The starting design is a 65-residue minibinder that lays a four-stranded sheet against the catalytic subunit of bacterial molybdopterin synthase.

Target sequence: MSMRVDQGPLVTADIIAPLDNDRCGALLVFEGRVRNHNEGRDVLGLEYEVYVPLAVKEGQVIIDEARQRWPVGGIACVHASGKLDIGDIAVVVAVASAHRDAGFAACRYVIDEIKARLPIWKRERYASGETEWVNCQKPVRG

Starting binder sequence: DDVILYFRFLLKRGDKEVRVWMFREKGKYGVLAILNNKPYTAEVSKEELIELARELRRIKKEVFR

Backbone model:
């Protein structure tokens, strides 16, 4: 019932299993998957990097905001870090709710805010063999 | 970990994006900036953090005019 960052591709079943559903008739799940897209170039894979302490703290703030706004039973959000292939699950938001309208609203809010607010970035590898990774693999300090 | 976020900034124009977090971690003030998926970090003083946040707010205002 918290924000996490896990290394490698996610498994939705493991993330939803601990949500308490005995009083909640709805389970709303969003999966963000690595897609082969775009702009005239095909993505072969991604690597996600995360500033983990800040991502976990801010992700929990977002979950708490959603629980204050909608009467849901529980929210889990997990974002992947590291190398992922096309089709892998990069983010899961799961909401257990007694009422589906609140569940949909909370789920939508959490994923939208995660994408807008968390310190998560990625590098893409393209079919041309190029990597459009930013070669800042260590912090730049002023 | 004891991390406190003080300021978050997002500016997006077309395919260009600037995202900034200003925070405190382990008693130090830090900046994480992501420019078109490229990360930069720096440790700063409290005074530098305050001035940077003010400058970013001012820039965002001018860009949207």
């Amino acid at each position: 019932m918290s924000m996490r960052v896990d290394q490698g591709p996610l498994v939705t079943a493991d993330i939803i299993a601990p949500l308490d559903n005995d009083r909640c008739g709805a389970l709303l799940v969003f999966e963000g998957r690595v897609r082969n897209h775009n702009e005239g170039r095909d993505v072969l894979g991604l690597e996600y990097e995360v500033y983990v302490p800040l991502a976990v703290k801010e992700g929990q703030v977002i979950i708490d905001e959603a629980r204050q706004r909608w009467p849901v039973g529980g929210i889990a959000c997990v974002h992947a870090s590291g190398k992922l292939d096309i089709g892998d699950i990069a983010v899961v938001v799961a909401v257990a709710s007694a009422h589906r309208d609140a569940g949909f609203a909370a789920c939508r809010y959490v994923i939208d805010e995660i994408k807008a607010r968390l310190p998560i970035w990625k590098r893409e590898r393209y079919a041309s063999g190029e990597t459009e990774w930013v070669n800042c693999q260590k912090p730049v300090r002023g | 970990d004891d991390v406190i976020l003080y300021f978050r900034f997002l500016l997006k124009r077309g395919d260009k994006e600037v995202r900034v977090w200003m925070f405190r971690e382990k008693g130090k003030y830090g900046v994480l900036a992501i420019l078109n998926n490229k990360p930069y970090t720096a440790e700063v003083s409290k005074e530098e953090l305050i001035e940077l946040a003010r400058e970013l707010r001012r820039i965002k205002k001018e860009v949207f005019r």

On the binder's first strand, V3 and L5 rest against the target helix bearing P53, L54, K57 and E58, while R8 lies beside target R117. On the second, R19 hydrogen-bonds to the target backbone, W21 sits between target L54 and the R117–P119 segment, and F23 and E25 meet target Y51. Farther across the sheet, binder L32 also touches Y51, and binder I34 and P39 lie against target W121. All structures and binding effects described here are computed predictions, not measurements.

## Variant 1: R19K/T41L/E55M

In the R19K/T41L/E55M variant, the binder's predicted hold on the target is essentially unchanged. Binder R19 hydrogen-bonds to the backbone of target L118 and I120, whereas lysine reaches that of K115. T41L trades a bond to the backbone of target V140 for packing on Y51, and binder position 55 has no steady contact in either form. The exchanges bring no net gain, so the starting design remains the parent sequence.

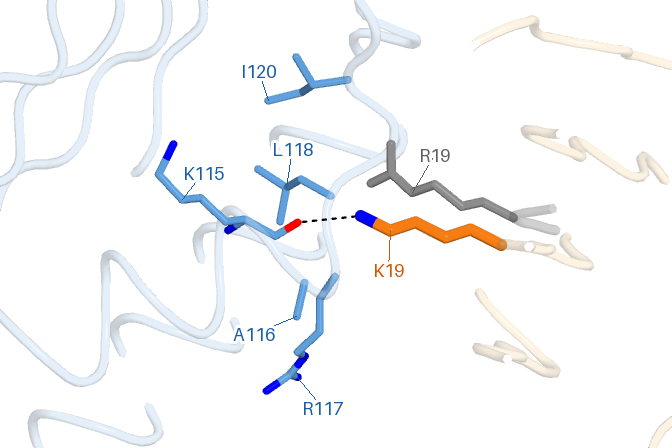
R19K beside target K115–L118 and I120, with the old side chain in gray, the new one in orange and target residues in blue. These views use one predicted model apiece and draw its polar contacts as dashes; the discussion ignores those that don't recur across predictions.

## Variant 2: M22L/I34L

With M22L/I34L in place, the binder is predicted to outperform the parent sequence. Binder position 22 makes no steady target contact, and position 34 packs against target W121 before and after. The changes appear nearby: binder L32 gains contact with target P119 and W121, and binder R19 moves a backbone bond from target I120 to A116. Leucine branches farther from the main chain than isoleucine and may let this nonpolar patch settle more closely, although M22L could also contribute. Both substitutions are carried forward.

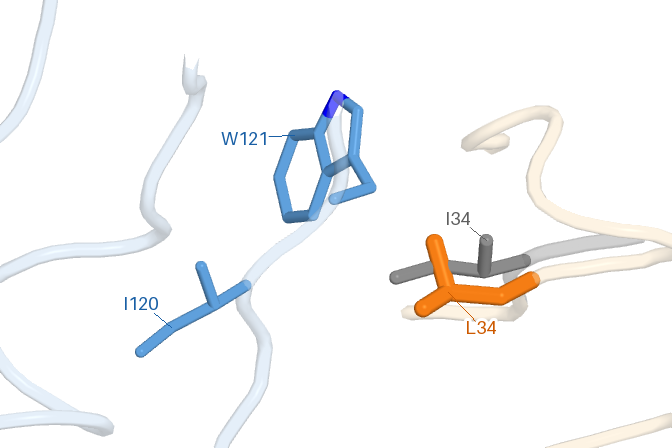
I34L beside target I120 and W121.

## Variant 3: R19K/L34I

If R19K/L34I goes ahead, the parent sequence is expected to remain the better binder. Binder K19 bonds to the backbone of target K115 and A116, where arginine reaches A116 and L118. The restored I34 touches target P119 and W121, but binder L32 loses W121. This supports the inference that leucine at 34 helps its neighbor pack, though the two substitutions are not separated here. Neither is kept.

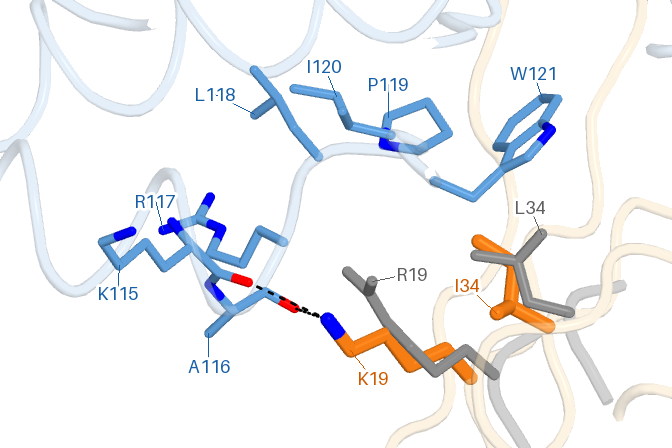
R19K and L34I along the target segment K115–W121.

## Variant 4: V3I/K38H

V3I/K38H leaves predicted binding to the target about the same. Binder I3 covers the same target residues as valine: P53, L54 and K57. H38 packs against and hydrogen-bonds to target W133, whereas K38 has no steady partner in the parent sequence. That gain may be offset by the loss of contact between binder F23 and target L54, and between binder E25 and target P53. The parent sequence stands.

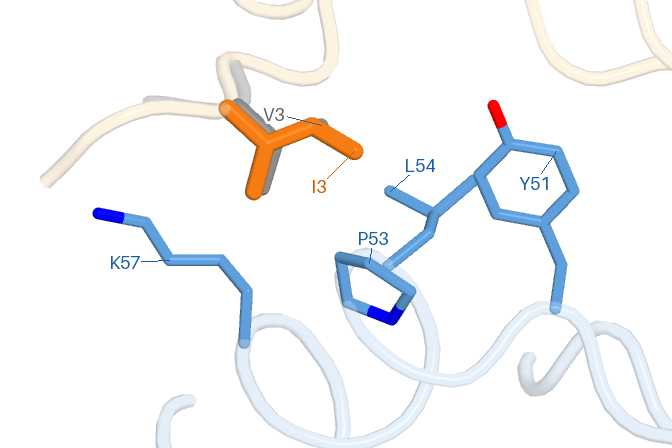
V3I beside target Y51, P53, L54 and K57.

## Variant 5: E25L/T41Q

With E25L/T41Q, the binder is expected to bind about as tightly. Leucine at binder position 25 preserves the packing against target Y51 and P53 but cannot make glutamate's hydrogen bond to Y51. Binder Q41 adds contact with the same tyrosine, where T41 no longer has a steady partner. The hydrogen bond therefore seems either modest in value or replaceable by packing. The pair is not adopted.

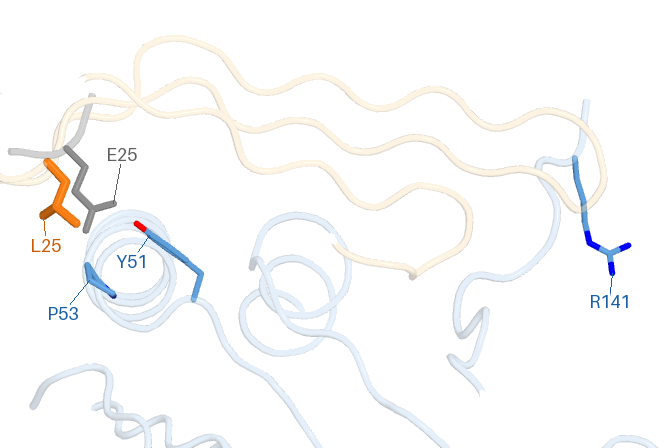
E25L beside target Y51, P53 and R141.

## Variant 6: D1S/L32Q/K38A

In the D1S/L32Q/K38A variant, the binder's computed hold is far weaker. The complex cannot be modelled reliably, so only the old contacts offer clues. In the parent sequence, D1 forms a salt bridge with target K57, K38 has no steady contact, and L32 nestles among target Y51, P119 and W121. Placing a polar amide among those rings is a plausible cause, since burial would strip it of water, but that substitution is not tested alone. All three are set aside.

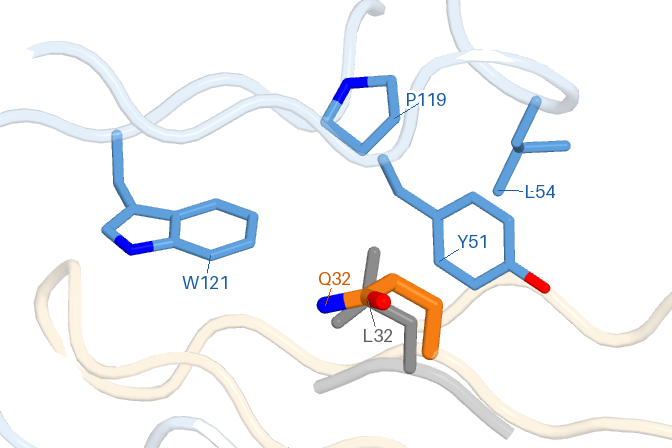
L32Q among target Y51, L54, P119 and W121.

## Variant 7: L5Y/N37W

With L5Y/N37W in place, the binder is predicted to fall far short of the parent sequence. Binder Y5 retains leucine's contacts with target L54 and E58 and adds a hydrogen bond to E58. Binder N37 lies against target W121 and bonds to the backbone of K122; tryptophan abandons both for target V134–Q137, bonding to N135.

The binder also shifts. Its V3 backbone gains a bond to target K57, and its R19 trades the backbone of target L118 for Q137. The larger rings may force a poorer fit that the new hydrogen bonds cannot repay. The parent sequence is retained.

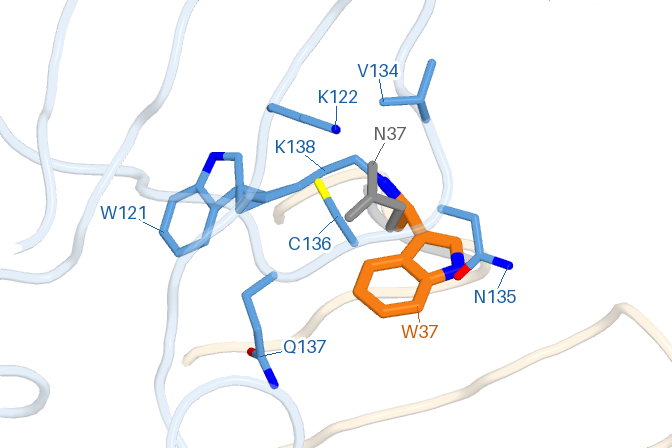
N37W with target W121, K122 and V134–K138.

## Variant 8: L5F/F23N

If L5F/F23N is introduced, the parent sequence is predicted to be the better binder by a wide margin. No dependable arrangement of the complex emerges. In the parent sequence, L5 and F23 both touch target L54, with F23 also covering Y51. Asparagine removes an aromatic surface from this patch, while phenylalanine at position 5 may crowd the target helix. Either could account for the result, and neither is kept.

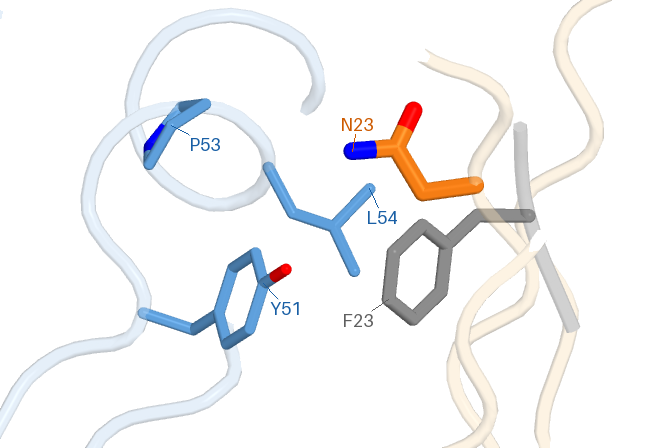
F23N near target Y51, P53 and L54, with the variant laid onto the earlier design's pose.

## Variant 9: D1S/Y6I/R19K

D1S/Y6I/R19K strengthens predicted binding to the target. Binder S1 gives up the salt bridge to target K57 and only grazes that residue and P53, while binder position 6 has no steady contact before or after. Lysine at 19 again bonds to the backbone of target K115 and A116 in place of A116 and L118. Binder W21 gains packing against target R117, and binder E25 loses its packing against target Y51 and P53.

These contacts do not clearly explain the gain. R19K has already appeared in a neutral variant and a poorer one, so any benefit from it probably depends on context. All three substitutions enter the parent sequence.

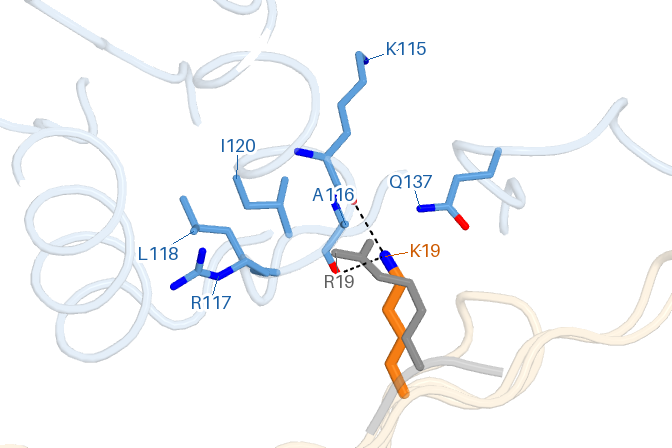
R19K beside target K115–L118, I120 and Q137.

## Variant 10: R8F/G30K

With R8F/G30K, the binder is expected to bind more tightly. Binder R8 holds a positive charge close to that of target R117. Phenylalanine keeps the packing without the repulsion, and an aromatic face is generally a good partner for arginine's guanidinium group. Binder K30 brushes target Y51, where glycine has no steady contact, and binder E25 regains its packing on that ring. Relief of the charge conflict is the likeliest explanation, though the substitutions are only tested together. Both are carried forward.

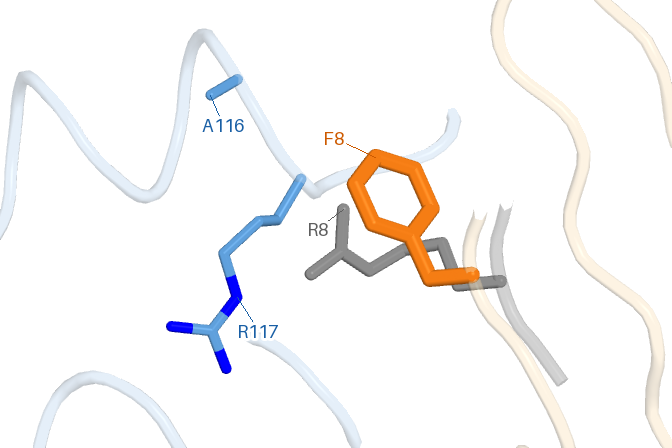
R8F beside target A116 and R117.

## Variant 11: K26D/L49S

In the K26D/L49S variant, the modelled hold on the target is much the same. Binder position 26 lies in a loop and 49 in the helix, and neither engages the target in either form, which fits the result. Binder V3 loses its packing on target K57 at no evident cost. The parent sequence stays as it is.

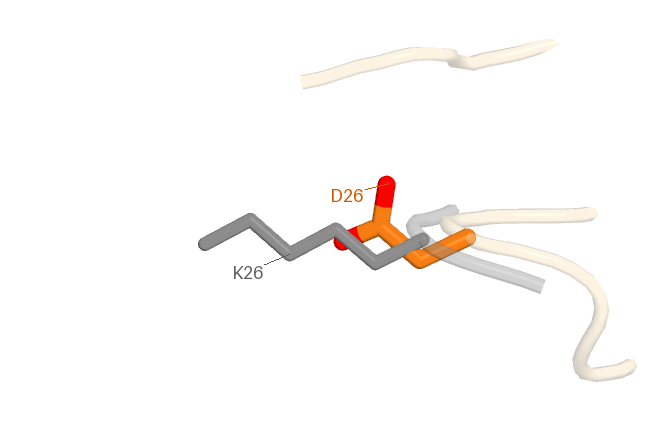
K26D, with no target residue close enough to be drawn.

## Variant 12: S1D/L10I

With S1D/L10I in place, the binder roughly matches the parent sequence in predicted binding. Neither serine nor aspartate at the binder's first position now holds a steady contact, so restoring the charge does not restore the salt bridge. Binder I10, like leucine, only skims target A116. Both sites appear peripheral, and the substitutions are not retained.

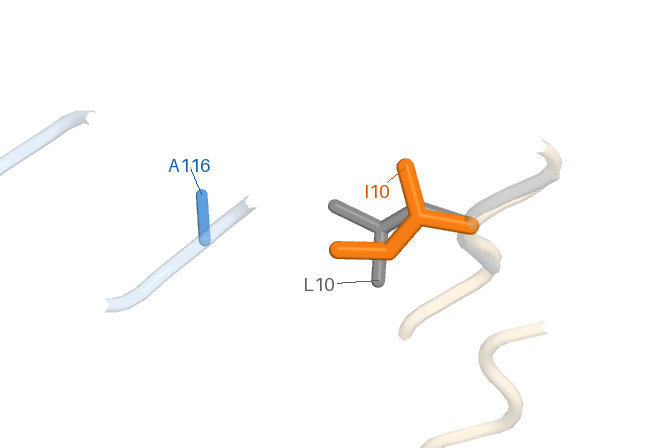
L10I near target A116, with the old binder laid onto the new pose.

## Variant 13: F8Y/F23W/N37A

If F8Y/F23W/N37A goes ahead, the parent sequence is expected to be the stronger binder. The aromatic replacements keep their partners: binder Y8 lies on target R117 and adds a bond to the backbone of A116, and binder W23 still meets target Y51 and L54. Alanine at 37, however, loses the bond to the backbone of target K122 and scarcely reaches W121. Binder V3 and L32 also lose packing on target K57 and Y51, respectively. The missing asparagine or the bulk of W23 may be responsible, and the variant is dropped.

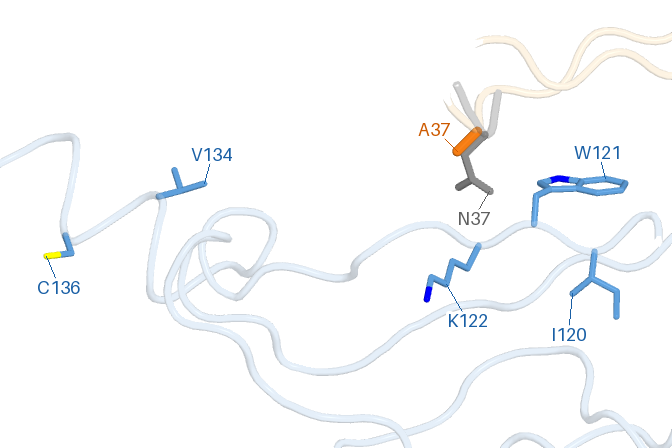
N37A beside target I120–K122, V134 and C136.

## Variant 14: L10I/E25D

L10I/E25D leaves computed binding essentially unchanged. Binder position 10 again makes only glancing contact with target A116, and the shorter D25 preserves both the packing and the hydrogen bond to target Y51. Binder K30 gains a bond to Y51 and binder N37 one to the backbone of target V134, while binder L32 loses contact with Y51. Polar gains and a packing loss may cancel. The parent sequence stands.

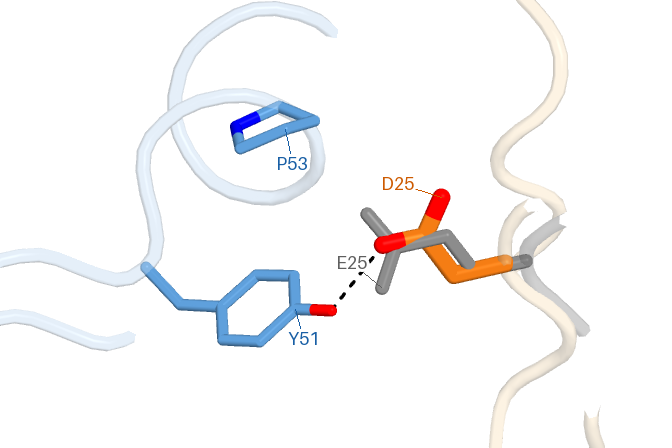
E25D beside target Y51 and P53.

## Variant 15: K19L/N36W

With K19L/N36W, the binder is expected to bind less tightly. Leucine has no side-chain donor, so binder position 19 loses its bonds to the backbone of target K115 and A116. Binder N36 lightly touches target V134, and tryptophan finds no steady partner in its place. The bond from the binder's V3 backbone to target K57 also disappears, as does the packing of binder N37 on target W121. Loss of the donor at 19 is the most direct explanation, though it is not isolated. Neither substitution is kept.

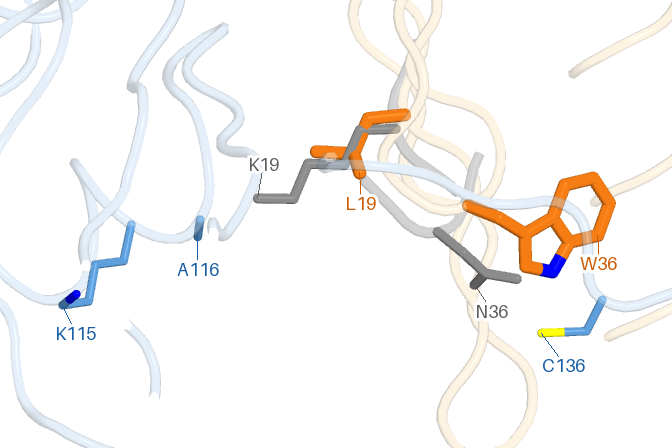
K19L and N36W with target K115, A116 and C136.

## Variant 16: K19Q/K38R/P39A

In the K19Q/K38R/P39A variant, the binder's predicted hold is weaker. Glutamine at 19 keeps the bond to the backbone of target A116 but loses the one to K115, along with the positive charge. Binder position 38 remains without a steady contact. Binder A39 touches target W121 as proline does, yet binder N37 no longer packs there. A neutral donor may suit the target backbone less well, or proline may help hold the adjoining loop in place. The variant is not adopted.

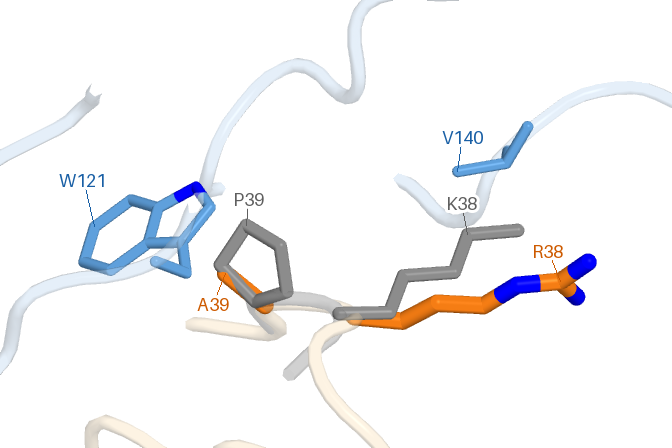
P39A and K38R near target W121 and V140, with the old binder laid onto the new pose.

## The resulting interface

The best design is variant 10, which carries D1S/Y6I/R8F/R19K/M22L/G30K/I34L relative to the start. It is predicted to bind far better than the starting design, and its interface is modelled with confidence.

Final binder sequence: SDVILIFFFLLKRGDKEVKVWLFREKGKYKVLALLNNKPYTAEVSKEELIELARELRRIKKEVFR

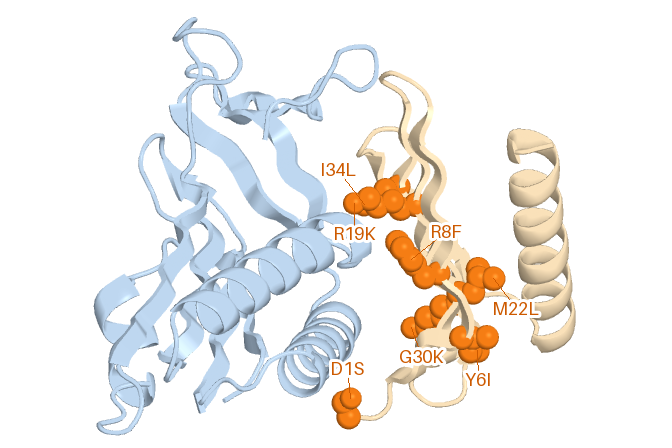
The whole final complex, with the target in pale blue, the binder in pale orange and the side chains that differ from the start as orange spheres.

The predictions favor a closely fitted nonpolar face on the binder's sheet. Aliphatic side chains at positions 3 and 5 meet the target helix around L54. Binder W21 spans target L54 and R117–P119, and binder F23 covers target Y51 and L54. Leucines at 32 and 34, together with P39, gather around target W121. Opposite target R117, the favored design places an uncharged aromatic ring at position 8.

Around this face, the predictions favor side chains that hydrogen-bond to the target backbone: lysine or arginine at binder position 19, near target A116, and asparagine at 37, reaching target K122. Binder positions 1, 10, 25 and 41 appear more tolerant of change.

Because the substitutions all come in groups, the features to avoid are inferred. They are polar residues at binder positions 23 and 32, large rings at 5 and 37, a positive charge facing target R117, and loss of the backbone bonds made by 19 and 37. Extra hydrogen bonds at the margins bring no predicted advantage when the central packing is disturbed.